The target is the tubulin-folding protein TBCE from Amniota, possibly just one domain of it: GSSGSSGQLLTLKIKCSNQPERQILEKQLPDSMTVQKVKGLLSRLLKVPVSELLLSYESSKMPGREIELENDLQPLQFYSVENGDCLLVRWSGPSSG

The starting binder is an antibody Fv, with heavy-chain and light-chain variable domains: VH: QVQLTESGPGLVAPSQSLSITCTVSGFSLTHYLVHWVRQPPGKGLEWLVVIWLNGFKDYNSALKSRLSISKDNSKSQVFLKMNSLQTDDTAMYYCARGTSMKYWGQGTTLTVSS VL: DIELTQSPATLSVTPGDSVSLSCRASQSVRNNLHWYQQKSHESPRLLIKYASFLVSGIPSRFSGSGSGTDFTLSINSVETEDFGMYFCQQSGSFPLTFGGGTKLEIK

Residues are numbered sequentially along each chain shown, with no antibody scheme. The site centres on a target loop running from M62 to N71, rich in charge through R65, E66, E68 and E70. Target strands contribute E58 and R90, and a helix offers the aromatic F78 and Y79. At the start, the heavy chain covers most of the loop while the light chain meets the helix. All structures and binding effects here are computed, and none has been measured.

## Variant 1

The heavy chain takes three replacements: H to Y at position 31, L to N at position 53 and N to K at position 54. H31 rests against target L54 and R90 and hydrogen bonds to the target's W91 backbone. L53 touches target E66 and R90, and N54 hydrogen bonds to the backbone of target G64.

The variant is predicted to bind better and becomes the running best. Heavy-chain K54 forms a salt bridge with target E58, N53 hydrogen bonds to target E66, and Y31 leans on target R90. Heavy-chain Y32 also trades its contact with target L54 for a hydrogen bond to R90. Giving the glutamates polar partners probably helps, though no single replacement can take the credit.

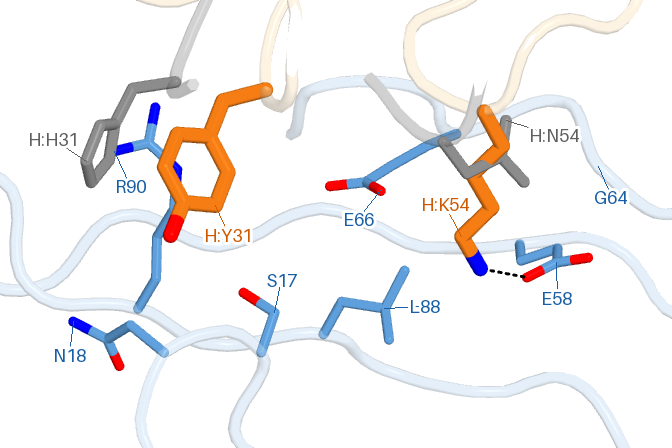
Heavy-chain H to Y at position 31 and N to K at position 54, old side chains in gray and new in orange, with target residues including E58, E66 and R90 in blue. Dashes in these pictures mark polar contacts in a single prediction; some don't hold up in repeat predictions, and the text doesn't count them.

## Variant 2

Next come heavy-chain K to T at position 54, F to N at position 56 and S to H at position 100. K54 pairs with target E58, F56 lies over target P63 and G64, and S100 hydrogen bonds to target E70.

This combination is predicted to bind far worse than the running best. It has no reliable placement on the target, so there are no new contacts to read. Losing a salt bridge and an aromatic surface together could be responsible, as could the bulkier histidine.

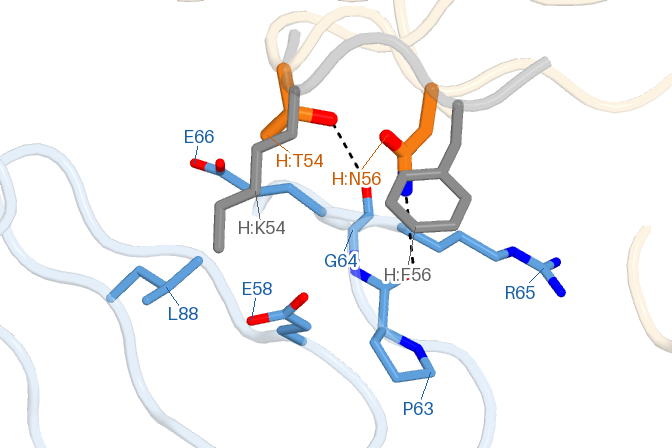
Heavy-chain K to T at position 54 and F to N at position 56, near target E58, P63 and G64.

## Variant 3

A single heavy-chain replacement, K to E at position 54, reverses the charge of the residue paired with target E58.

The result is predicted to bind far worse, and its position on the target is uncertain. The likely cause is electrostatic: a carboxylate here gives up the salt bridge and would face target E58, with E66 nearby.

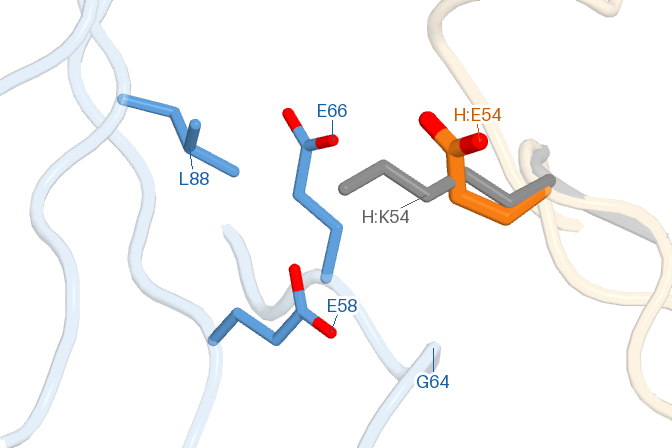
Heavy-chain K to E at position 54, overlaid on the earlier pose beside target E58 and E66.

## Variant 4

In the light chain, F to V at position 94 shrinks a residue that only grazes target M62.

Predicted binding is about the same, and the running best stays. The valine makes no consistent contact with the target, which suggests that the ring contributes little at this edge of the site.

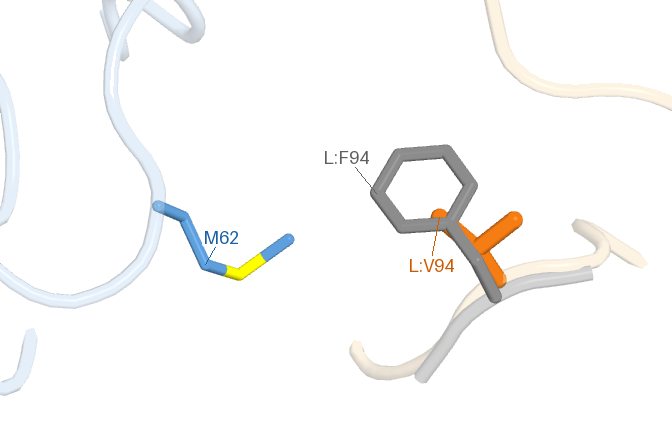
Light-chain F to V at position 94, beside target M62.

## Variant 5

Heavy-chain L to G at position 33 and W to F at position 52 come with light-chain N to D at position 31. L33 just brushes target E66, while W52 lies along target R65, E66 and I67. Light-chain N31 touches target F78 and hydrogen bonds to its backbone.

Together they are predicted to bind far worse, with no dependable complex to inspect. The smaller ring may cover too little of the loop, glycine may loosen its surroundings, and an aspartate side chain cannot donate a hydrogen bond as asparagine does. These effects cannot be separated here.

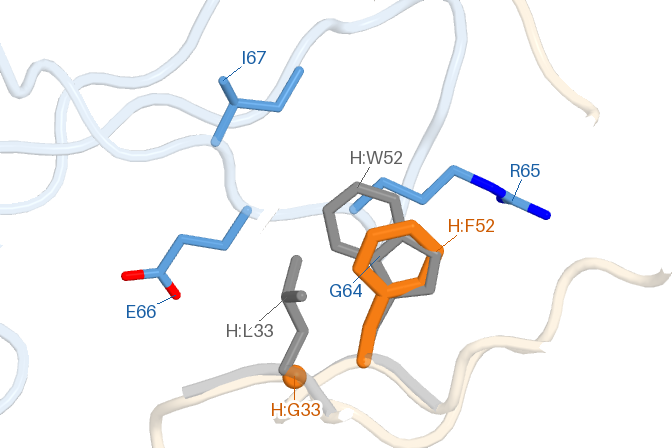
Heavy-chain W to F at position 52 and L to G at position 33, overlaid on the earlier pose near target R65, E66 and I67.

## Variant 6

This variant combines heavy-chain W to L at position 52 with light-chain N to S at position 31 and K to E at position 49. W52 spans target R65 to I67, N31 holds the backbone of target F78, and K49, a framework residue, forms a salt bridge with target E70.

It is predicted to bind far worse, and no clear binding mode emerges. Each replacement could cost something: leucine lacks the broad ring, serine has less reach, and glutamate would put negative charge against target E70.

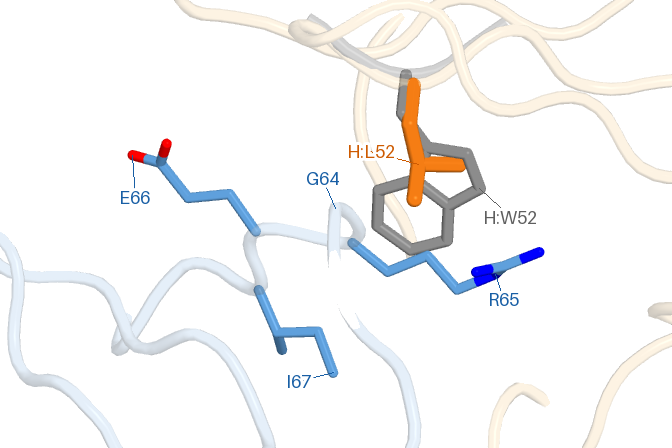
Heavy-chain W to L at position 52, set on the earlier pose against target G64 to I67.

## Variant 7

Here heavy-chain W to Y at position 52 stands alone, exchanging the ring that covers target R65, E66 and I67 for another aromatic.

Even this conservative replacement is predicted to bind far worse, leaving the antibody without a convincing placement. Aromatic character alone seems insufficient, and the loop probably needs the size and shape of the indole.

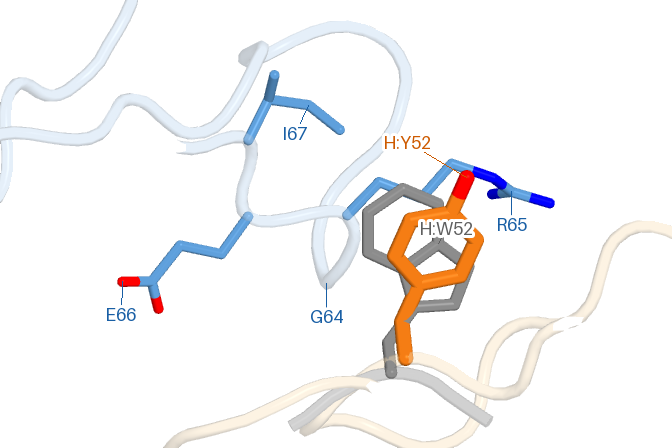
Heavy-chain W to Y at position 52, with target R65, E66 and I67.

## Variant 8

The replacement is light-chain Y to E at position 50. The tyrosine hydrogen bonds to target E70 and sits against target F78.

With glutamate the design is predicted to bind better, and it becomes the running best. E50 still touches target F78 and now contacts and hydrogen bonds to target Y79, while heavy-chain T99 gains a hydrogen bond to target E68. The new bonds may outweigh the lost one. An acid so near target E70 is surprising, but neighbouring light-chain K49 may offset its charge.

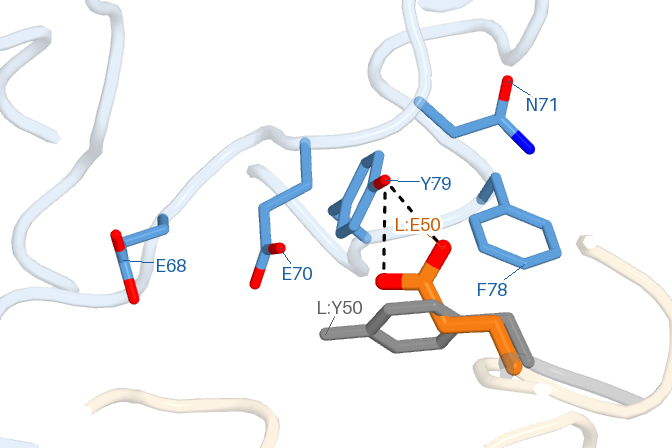
Light-chain Y to E at position 50, among target E70, F78 and Y79.

## Variant 9

Three heavy-chain replacements follow: Y to K at position 32, F to Y at position 56 and T to L at position 99. Y32 touches target E68 and hydrogen bonds to target R90. F56 covers target P63 to R65, and T99 hydrogen bonds to target E68 through both backbone and side chain.

The set is predicted to bind better and is carried forward as the running best. K32 forms a salt bridge with target E68, although it lies close to the positive target R90. L99 rests on target I67, and Y56 on target G64. Light-chain R30 gains a hydrogen bond to the target's Q77 backbone, and light-chain F53 meets target Q74 and F78.

Hydrogen bonds from heavy-chain S100 to target E70 and from light-chain E50 to target Y79 disappear, so neither looks essential. The new charge pair and hydrophobic contact plausibly drive the gain, but neither is tested alone.

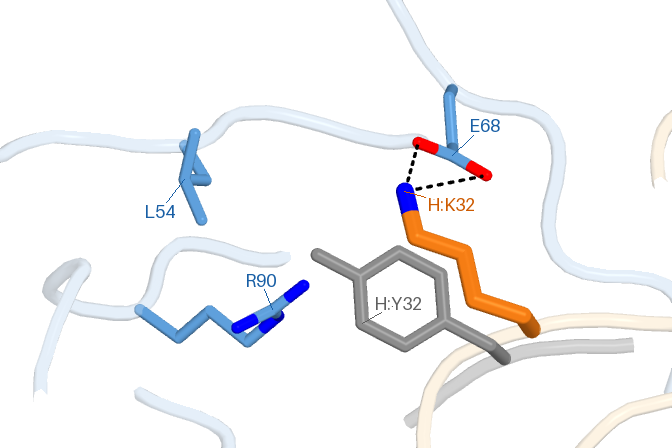
Heavy-chain Y to K at position 32, near target L54, E68 and R90.

## Variant 10

Heavy-chain Y to R at position 56 is joined by light-chain E to A at position 50 and F to Y at position 53. Y56 touches target G64, both light-chain residues touch target F78, and F53 also reaches target Q74.

The variant is predicted to bind far worse, and the antibody shifts on the target. R56 hydrogen bonds to the target's P63 backbone but sits close to target R65, while heavy-chain K54 switches from target E58 to E66. The new light-chain residues keep the same partners. Repulsion between the arginines may contribute, though the light-chain replacements cannot be excluded.

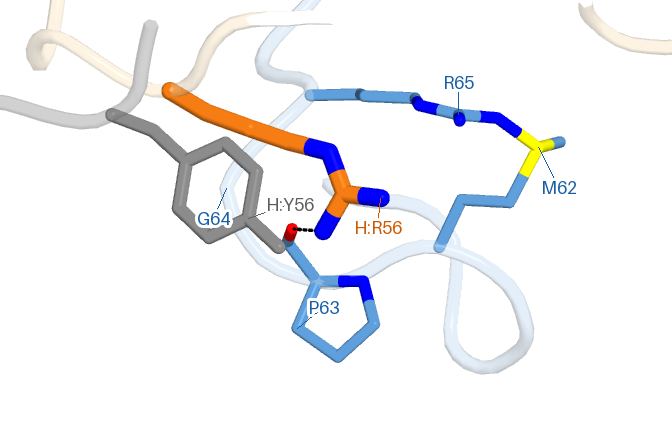
Heavy-chain Y to R at position 56, beside target P63, G64 and R65.

## Variant 11

The heavy chain receives N to L at position 53, K to E at position 54 and Y to F at position 56. In the running best, these residues respectively hydrogen bond to target E66, pair with target E58 and touch target G64.

Predicted binding is far worse, and the complex is too uncertain to interpret. The charge reversal could be enough by itself, given its effect in variant 3.

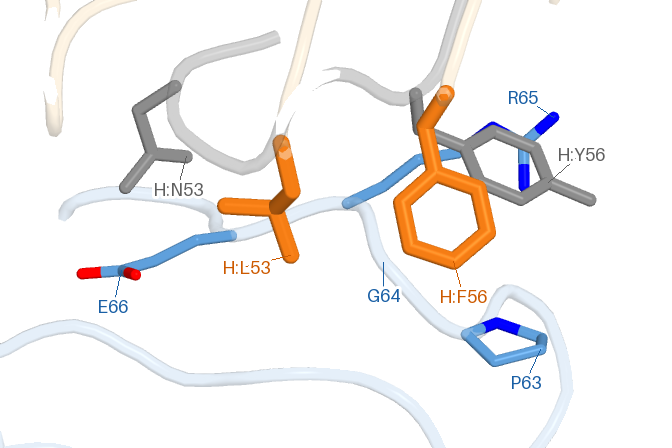
Heavy-chain Y to F at position 56 and N to L at position 53, overlaid on the earlier pose by target P63 to E66.

## Variant 12

Heavy-chain Y to F at position 56 now appears alone, removing the hydroxyl from the ring over target G64.

The design is predicted to bind about as well, so the running best keeps its tyrosine. Phenylalanine lies across target P63, G64 and R65. The hydroxyl seems dispensable, which points to the other replacements in variants 9 and 11 as the source of those outcomes.

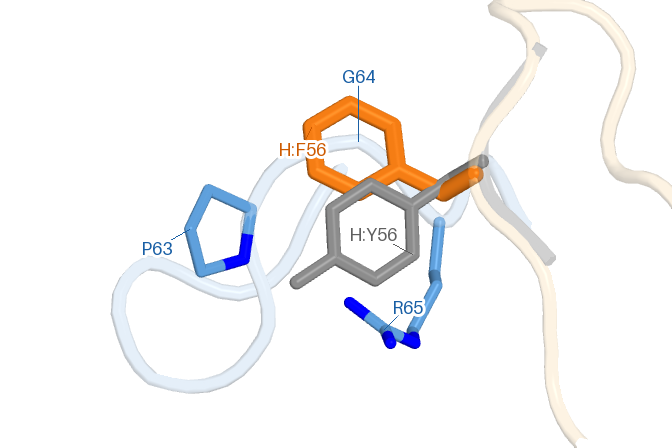
Heavy-chain Y to F at position 56, with target P63, G64 and R65.

## Variant 13

Heavy-chain D to E at position 58 lengthens the acid that forms a salt bridge with target R65.

Although the charge is preserved, this variant is predicted to bind far worse and has no trustworthy placement. No contacts are available to explain the loss, but the salt bridge may depend on a geometry that an extra methylene disrupts.

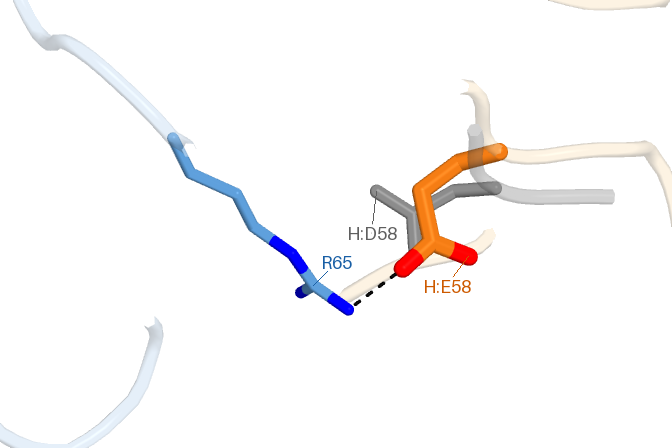
Heavy-chain D to E at position 58, next to target R65.

## Variant 14

Heavy-chain Y to K at position 31 and N to L at position 53 accompany light-chain N to S at position 31. Heavy-chain Y31 leans on target R90, N53 hydrogen bonds to target E66, and light-chain N31 bonds to the backbone of target F78.

The combination is predicted to bind far worse. K31 lies against target R90, L53 only skims target E66 and R90, and S31 touches target F78 without the hydrogen bond. Light-chain R30 also loses its bond to that backbone. New hydrogen bonds from heavy-chain Y56 to target R65 and light-chain E50 to target Y79 apparently do not compensate, and another lysine near target R90 may add to the cost.

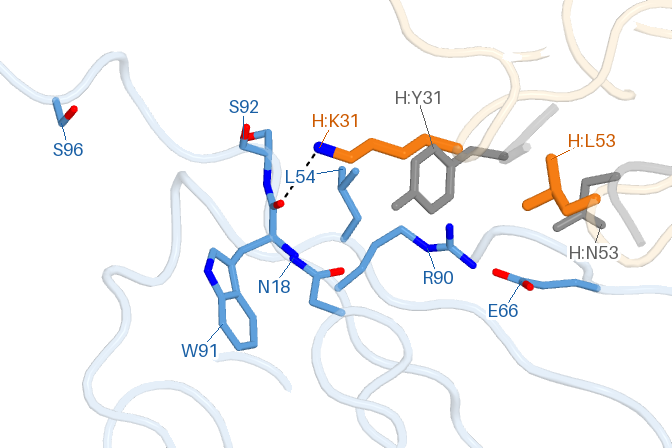
Heavy-chain Y to K at position 31 and N to L at position 53, near target E66 and R90.

## Variant 15

The heavy-chain replacements are K to Y at position 32, N to L at position 53 and K to R at position 54. The outgoing residues engage target E68, E66 and E58, respectively.

This design is predicted to bind far worse than the running best. R54 forms salt bridges with target E58 and E66, and hydrogen bonds appear elsewhere to target R65, E70 and R90. However, Y32 rests on target L54 with no charge to offer E68, and L53 touches target E66 without hydrogen bonding. Those losses may dominate, but the contacts do not fully explain so large a drop.

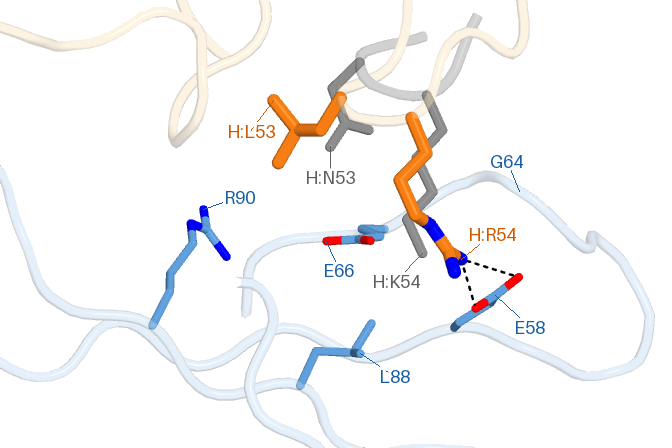
Heavy-chain K to R at position 54 and N to L at position 53, near target E58, E66 and R90.

## What the target wants

The best design overall is variant 9: VH: QVQLTESGPGLVAPSQSLSITCTVSGFSLTYKLVHWVRQPPGKGLEWLVVIWNKGYKDYNSALKSRLSISKDNSKSQVFLKMNSLQTDDTAMYYCARGLSMKYWGQGTTLTVSS VL: DIELTQSPATLSVTPGDSVSLSCRASQSVRNNLHWYQQKSHESPRLLIKEASFLVSGIPSRFSGSGSGTDFTLSINSVETEDFGMYFCQQSGSFPLTFGGGTKLEIK

It is predicted to bind far better than the start, with a confidently modelled interface. Its new residues are heavy-chain Y31, K32, N53, K54, Y56 and L99, and light-chain E50.

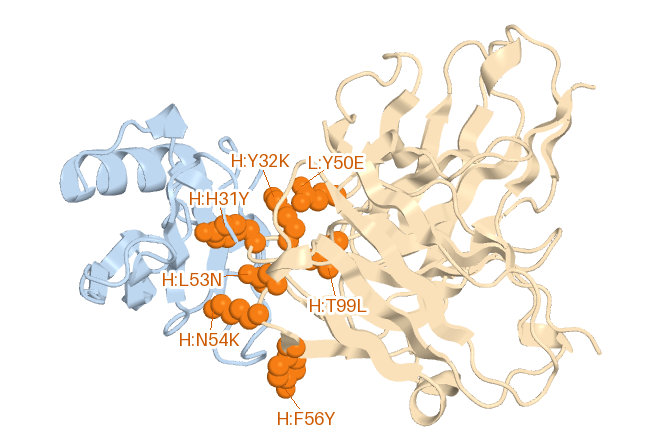
The whole final complex, with the target in pale blue, the binder in pale orange and side chains that differ from the start as orange spheres.

The predictions favor a close fit to the target's central loop, surrounded by matching charges. The clearest evidence is in the heavy chain: tryptophan at position 52 along target R65 to I67, aspartate at position 58 against target R65, and lysine at position 54 facing target E58. Either phenylalanine or tyrosine serves at heavy-chain position 56. With support only from combined replacements, the predictions also favor heavy-chain K32 for target E68, N53 for target E66, L99 for target I67 and Y31 against target R90.

In the light chain, they prefer glutamate to tyrosine at position 50 and tolerate valine at position 94. The best design keeps light-chain R30, N31 and F53 around target F78, and K49 opposite target E70, although none is tested alone.

The predictions argue most directly against a smaller residue at heavy-chain position 52, an acid at position 54 and a longer acid at position 58. More tentatively, they discourage leucine at heavy-chain position 53, losing light-chain N31, and placing positive charge near the target's arginines without an acid to pair with.